The target is the C-terminal domain-containing Cas6 protein of a Eubacteriales bacterium, a CRISPR-associated protein of which the sequence below may cover a single domain. The modelled site combined a partly hydrophobic face of β-strands with neighboring loops rich in charged residues.

Target sequence: MNLCFHELLFTLQFNQDIPVRQVQSSLAALIANGMTFSEPLKELHQQNIFKPYVFSMPYPLEPDRIYRRGRMYCFNLRTQKLDFALAMKNYLPQAQGNARVVATELRTFSQPHISELISLTPIIVTVDNLCWMPENGIGLLANRLHNNAVKKCKAINAEFIEPEEMFFELVEILNRKPIGVSYKGTTLLGHKVQLKIRPKPWAQQLAVTVLAQGLAEKNSIGFGYCIARR

The binder was a 122-residue nanobody, which started as: QVQLQESGGGLVQAGGSLRLSCAASGNIRFIGNMGWYRQAPGKERELVAGIDYRDYTKYADSVKGRFTISRDNAKNTVYLQMNSLKPEDTAVYYCAVSSTGEGFLAEDFDYWGQGTQVTVSS

Modelled complex:
């Protein structure tokens, strides 16, 4: 079983001050513009399917939660698809948007063991056209996180055998209040979670899929970016 | 729930040093951001220093070069080394942590300690 993923590190500057709650849409637009540089990526962007990537918030964080015009920041983009990573390494520095990419670095990682996943950007789960809330129940959330990961894994590996149990033993909500993120004139409400991952090989494969493609919904606009702990 | 306990405060002469510690305990395993705030009599609480999970640090201008924040993730503990102390550093120092790691504004921190008094005599 190959537990590899690719991570791009982009160094960028914004052309205006951007509040933290608006930066995901700015980065999403920049990435989408970069994808227009080849027909395969342009077609991928237009399709209504799981996109094979997720990205982080820029770092370091500013004390007042406003990214400053002209200051250097980094963000990560992850994927399991090497050709996608190589294309974005080449194209994102050429993309037009409210930021300019000035440096790129590509690394490939093998994760020998993942004991926990922690979402650093909020996760989005949709229930009856609304964002999931604690009143909907933690069991519903857990099922949606697991089933979403299985669908993503099967999209990359059609021979993946769906497990009979969830790939994690425990899910915990880290935030006290829902986290609002601005996107195209609306506010999406999300949560940050910590998952305790089963050591089984099939569970590790699902954990790597989540690390590389994101947890839950709307990963191509920055939701569900995770870090792993061993 | 997370509980925070500060230690290391006290009385010190100007030019002296103190090391504050704050240990987090409880049910949360991941701590994204940690920081130190202070409040002097008659003043509002202000950020002194913050540190995120990547070890990026931020300092108030008034303490740069004199104070150093650090963290020990195995012990869930944040430290503040305070050197070259001035009477203006006299305040109650509060540690704070955030499980989510979004920023260093007071509203970004989920849990706060009780505070420890630092008094710098002239």

Numbering runs sequentially along each chain and follows no antibody scheme. Every structure and outcome here was computed, and none was confirmed by experiment.

At the start, the binder's CDR1 lay against the target's strands around Leu120 and Ile227, while CDR2 reached from there to the target loop running from Tyr59 to Arg65. CDR3 met the same loop, along with target Arg21, Leu174 and Lys192.

## Trial 1: Y53D+R54D

Two aspartates replaced CDR2's Tyr53, which rested on target Leu120 and Ile227, and Arg54, which lay against target Tyr59. The variant was predicted to bind far worse than the starting design and could not be placed reliably. Putting a carboxylate against hydrophobic side chains was probably costly, although the two substitutions were not separated.

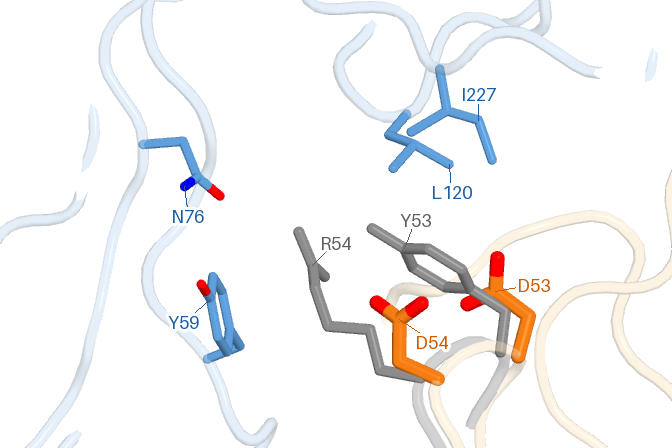
Y53D+R54D overlaid on the earlier pose near target Tyr59, Leu120 and Ile227, with old side chains gray, new ones orange and target residues blue. Each close-up shows one of several predicted models, with close polar atoms joined by dashes; the discussion ignores those that don't recur across predictions.

## Trial 2: F30V

In CDR1, valine replaced Phe30, whose ring sat among target Ile118, Leu120, Ile227 and Arg229. This was computed to be strongly unfavorable, and no dependable binding mode emerged. Valine is hydrophobic too, but was likely too short to span that patch.

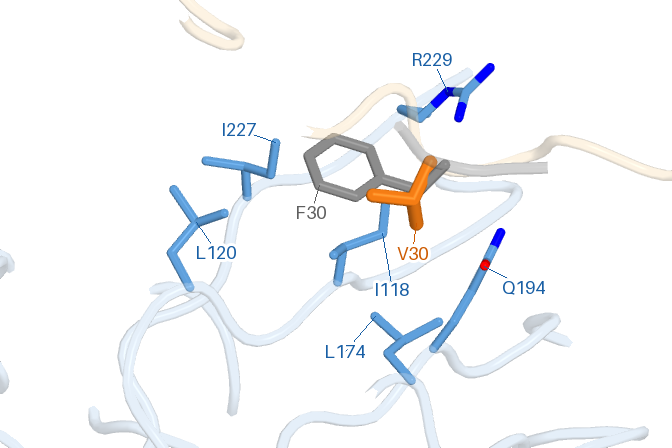
F30V overlaid on the earlier pose, with target Ile118, Leu120, Ile227 and Arg229.

## Trial 3: D110W

Asp110 of CDR3, which only grazed target Arg176, became tryptophan. The result was a poorer predicted binder with an uncertain position on the target. So faint a contact hardly explains the loss; the bulky indole may have disturbed the loop itself.

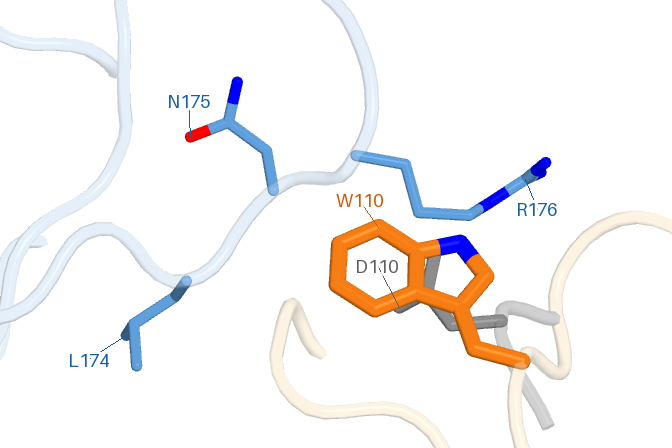
D110W beside target Leu174, Asn175 and Arg176.

## Trial 4: G103N

Asparagine took the place of CDR3's Gly103, which brushed target Leu61 and Arg65. The variant was predicted to bind worse, and its pose was unreliable. Glycine may have allowed a turn or a close approach that a side chain hindered.

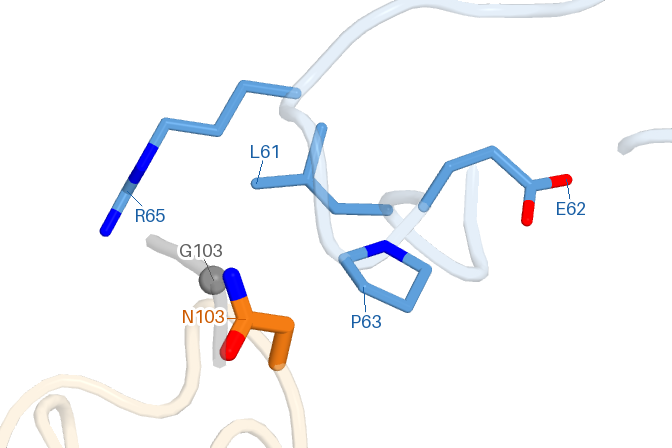
G103N near target Leu61, Glu62, Pro63 and Arg65.

## Trial 5: T100V+E107D

Two conservative substitutions came together in CDR3. Thr100 lay against target Leu174 and Lys192, with a hydrogen bond from its backbone to the lysine, while Glu107 just reached target Arg65. The pair was computed to be favorable and replaced the start as the best design so far.

Val100 kept the threonine's contacts, and Asp107 had no persistent partner. Elsewhere, binder Glu102 gained contact with target Val20, and binder Phe104 with target Leu61. A methyl in place of a hydroxyl may have suited the leucine and the lysine's aliphatic stem, but neither substitution can be credited alone.

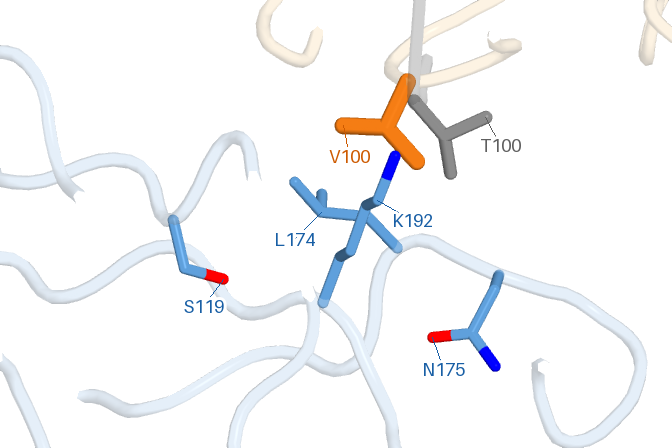
T100V with target Leu174, Asn175 and Lys192.

## Trial 6: G32Q

Gly32 in CDR1, which had no lasting contact with the target, became glutamine. This gave a better predicted binder and was carried forward.

Gln32 only skimmed target Leu120 and Lys192. However, binder Asp52 now lay against target Tyr59 and hydrogen-bonded to it, and binder Val100 reached target Asn175, while binder Phe104 and Leu105 lost their packing against target Leu61 and Pro63, respectively. The benefit may have come from a small resettling of the whole interface.

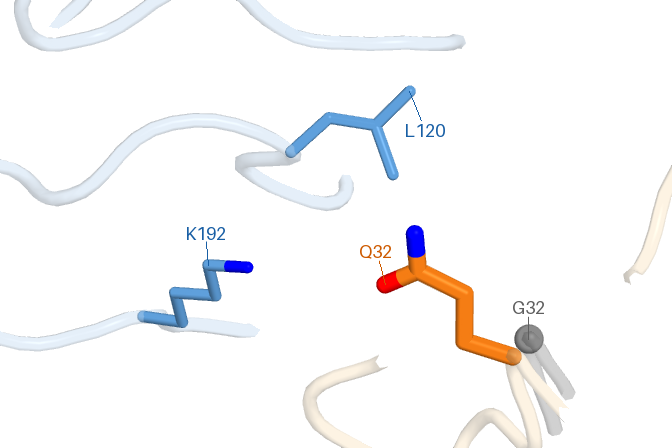
G32Q near target Leu120 and Lys192.

## Trial 7: L105Y

Tyrosine replaced CDR3's Leu105, which leaned on target Asp64 and shared a main-chain hydrogen bond with target Pro63. The substitution was computed to be unfavorable. Tyr105 touched target Asp64 and Arg65 without that bond, and binder Asp108 no longer packed against Arg65. The larger ring perhaps fitted this corner less well than leucine.

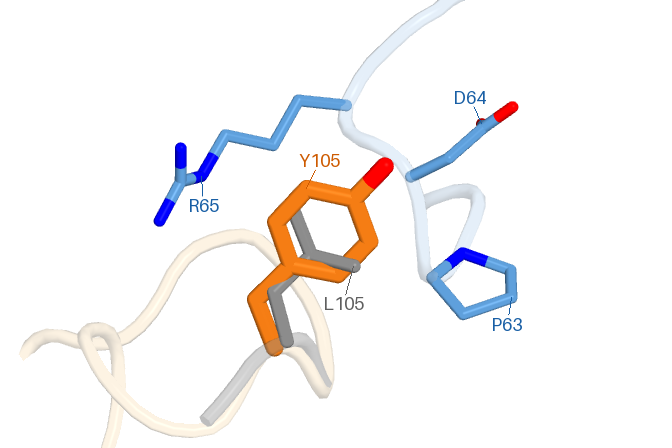
L105Y alongside target Pro63, Asp64 and Arg65.

## Trial 8: R54M

Arg54 of CDR2, lying against target Tyr59, became methionine. Predicted binding was essentially unchanged, and the arginine stayed. Met54 made the same contact, suggesting that a long aliphatic chain sufficed here and the positive charge added little.

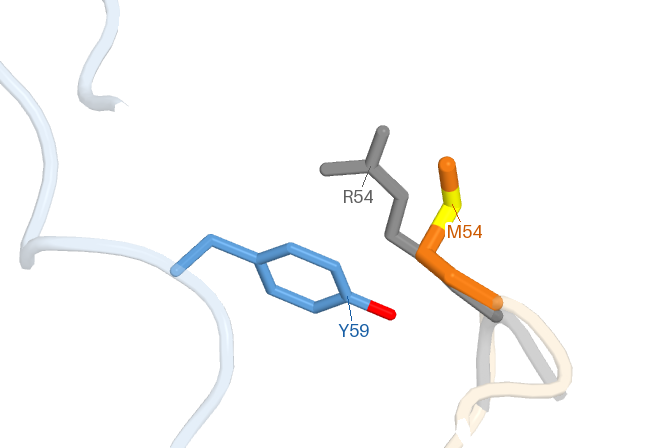
R54M next to target Tyr59.

## Trial 9: Q32A

The binder's Gln32, in light contact with target Leu120 and Lys192, was trimmed to alanine. This design was predicted to bind worse. Like the original glycine, Ala32 made no steady contact, so the glutamine's reach or its amide seems to have mattered more than simply having a side chain.

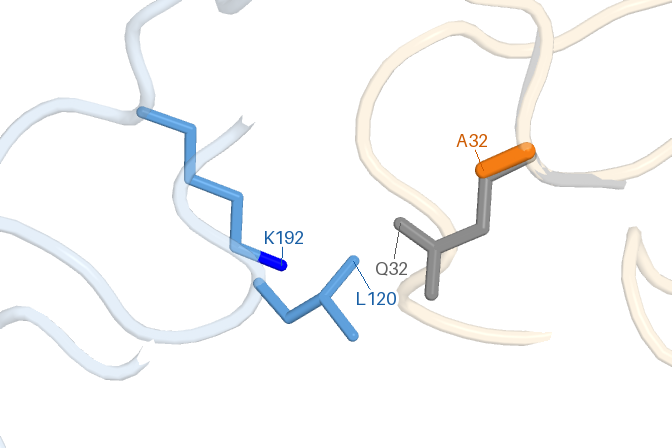
Q32A with target Leu120 and Lys192.

## Trial 10: N33Y

Next door in CDR1, tyrosine replaced Asn33, which scarcely met target Leu61. A poorer predicted binder resulted. Tyr33 did settle against Leu61, but binder Phe30 lost its packing with target Leu120, binder Asp108 its packing with target Arg65, and binder Leu105 its main-chain bond to target Pro63. The ring may have acted as a wedge, gaining a local contact at the expense of others.

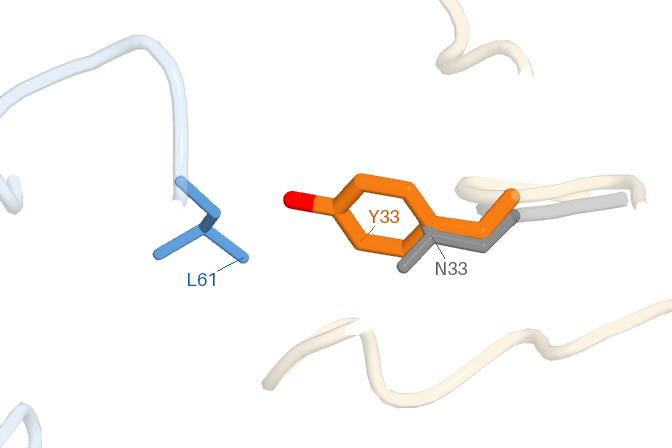
N33Y beside target Leu61.

## Trial 11: K58Y

Lys58 in CDR2, which rested on target Pro63 with its charge close to target Arg71, became tyrosine. The variant was predicted to bind far better and became the best design so far.

Tyr58 lay across target Leu61 and Pro63 and hydrogen-bonded to the Leu61 backbone. Binder Phe104 regained its contact with that leucine, while binder Asp52 let go of target Tyr59. Tyrosine probably helped by removing a repulsion while also covering the loop's nonpolar side chains and giving its backbone a polar partner.

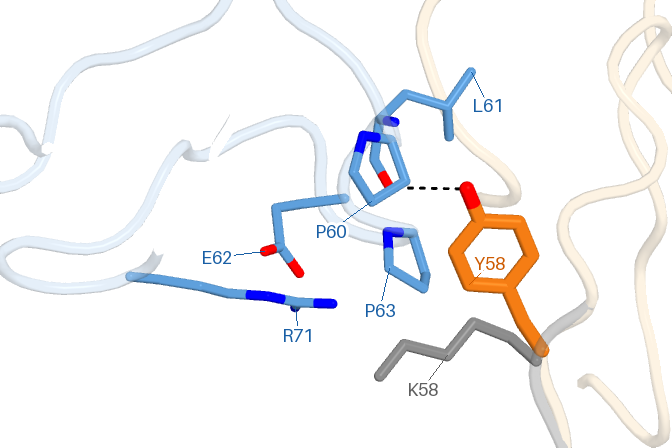
K58Y among target Leu61, Pro63 and Arg71.

## Trial 12: S99K+E102R

Two basic residues entered CDR3, replacing Ser99, which touched target Leu174, and Glu102, which lay against target Val20, Arg21 and Arg65 and formed a salt bridge with Arg21. Together they were computed to be strongly unfavorable.

Lys99 kept the leucine contact and paired with target Glu172, but Arg102 sat near the like charge of target Arg65. CDR1 also rearranged its contacts, trading hydrogen bonds with target Ile173 and Gln194 for others with target Glu172 and Arg229. Charge reversal beside the arginines is the likeliest cause, though it was not tested alone.

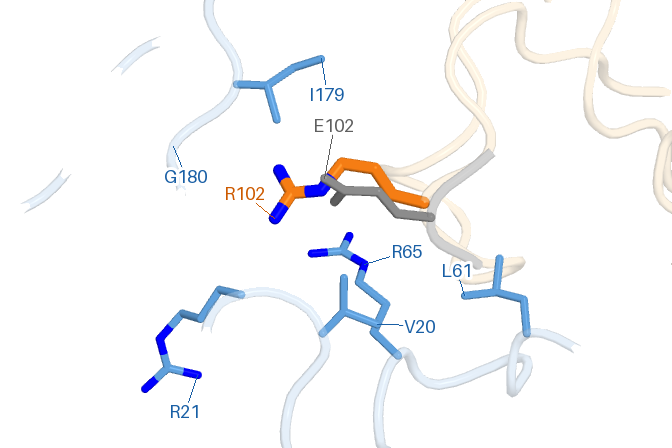
E102R with target Val20, Arg21, Leu61 and Arg65.

## Trial 13: E102G+D108E

Here binder Glu102, the partner of target Arg21, became glycine, and binder Asp108, salt-bridged to target Arg65, was lengthened to glutamate. The design was a far poorer predicted binder.

Glu108 kept its bridge and packed against Arg65, whereas Gly102 only brushed target Leu61 and Arg65. Binder Phe104 lost its hold on Leu61, and binder Leu105 and Asp107 lost their packing and salt bridge, respectively, with Arg65. Both trials that removed Glu102 point to its importance, although each carried a second substitution.

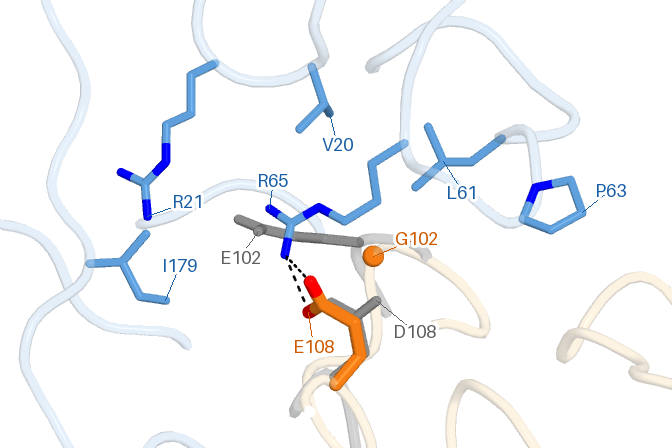
E102G+D108E near target Val20, Arg21, Leu61 and Arg65.

## Trial 14: L105D+D107E

In CDR3, aspartate replaced Leu105, by now resting on target Asp64 and Arg65, and glutamate replaced Asp107, which was salt-bridged to Arg65. The variant was predicted to bind worse. Both new carboxylates nevertheless paired with Arg65, and Asp105 made a main-chain hydrogen bond to target Pro63. Another acid around an already paired arginine may have been a poor exchange for leucine's packing.

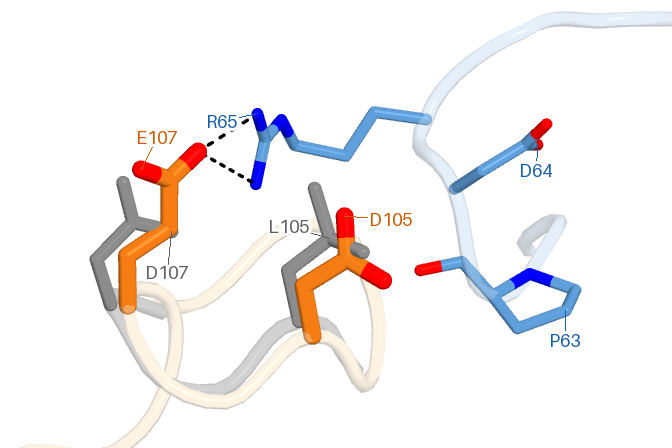
L105D+D107E beside target Pro63, Asp64 and Arg65.

## Trial 15: L105N

Binder Leu105, against target Asp64 and Arg65, was next changed on its own to asparagine. This was computed to be unfavorable. Asn105 formed the main-chain bond with target Pro63 but lost the packing. Taken with the tyrosine and aspartate variants, this suggests that a medium-sized aliphatic side chain mattered more than that bond.

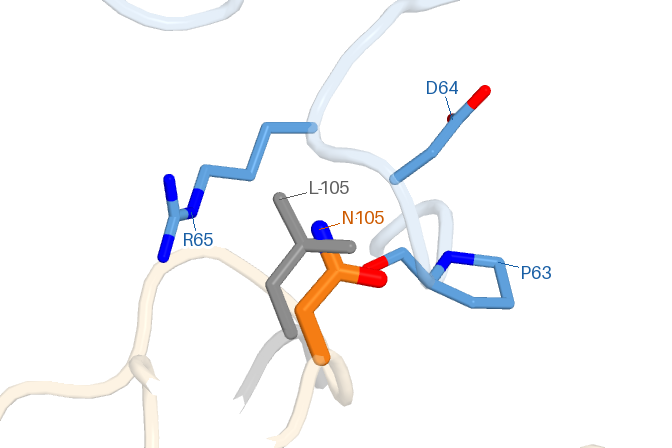
L105N with target Pro63, Asp64 and Arg65.

## Trial 16: Y56D

Aspartate replaced CDR2's Tyr56, which covered target Tyr59 and Pro60. The variant was predicted to bind about as well, and the tyrosine was retained. Asp56 touched only Pro60, so the ring's contact with Tyr59 apparently contributed little.

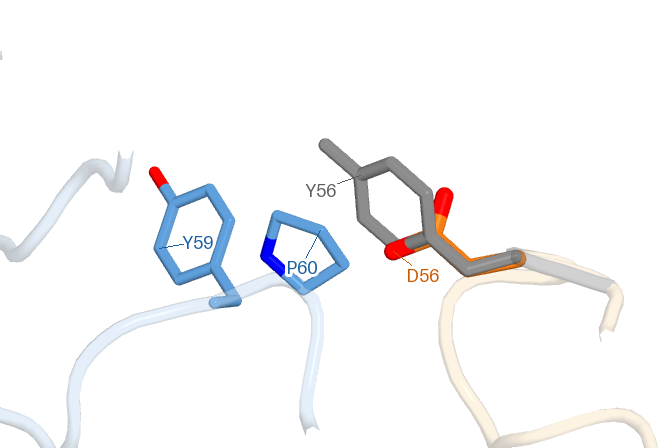
Y56D near target Tyr59 and Pro60.

## The final design

The best design overall carried G32Q+K58Y+T100V+E107D. It was a far better predicted binder than the start, with a confidently modelled interface.

Final sequence: QVQLQESGGGLVQAGGSLRLSCAASGNIRFIQNMGWYRQAPGKERELVAGIDYRDYTYYADSVKGRFTISRDNAKNTVYLQMNSLKPEDTAVYYCAVSSVGEGFLADDFDYWGQGTQVTVSS

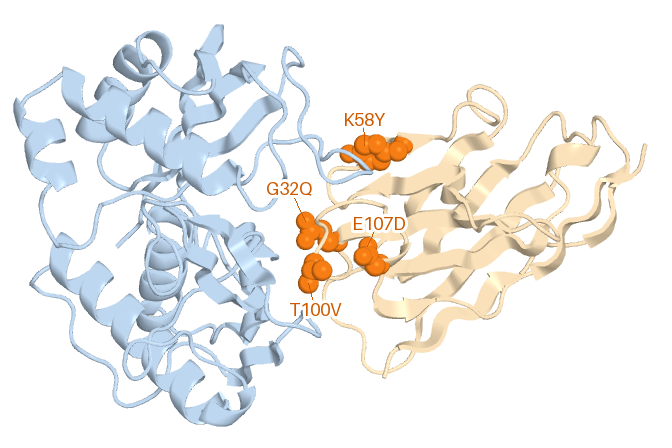
The final complex, with the target pale blue, the binder pale orange and side chains that differ from the start as orange spheres.

## What this target wants from a binder

On the hydrophobic strand patch around target Leu120 and Ile227, the predictions favored large aromatics: binder Phe30 and probably Tyr53, with glutamine at position 32 along the edge. Against target Leu61 and Pro63, they strongly preferred tyrosine to lysine at binder position 58, with Phe104 sharing that surface.

Target Arg21 and Arg65 were best met by acids at binder positions 102, 107 and 108, with leucine at 105. Valine suited position 100, though it was only tested together with Asp107. Binder positions 54 and 56 were more forgiving, accepting methionine and aspartate, respectively.

The predictions argued against shrinking binder Phe30, placing acids at both 53 and 54, or bringing positive charge near the target's arginines. They also disfavored added bulk at binder positions 33, 103 and 110, and a polar or aromatic residue at 105. A new local contact was often not enough when packing elsewhere was lost.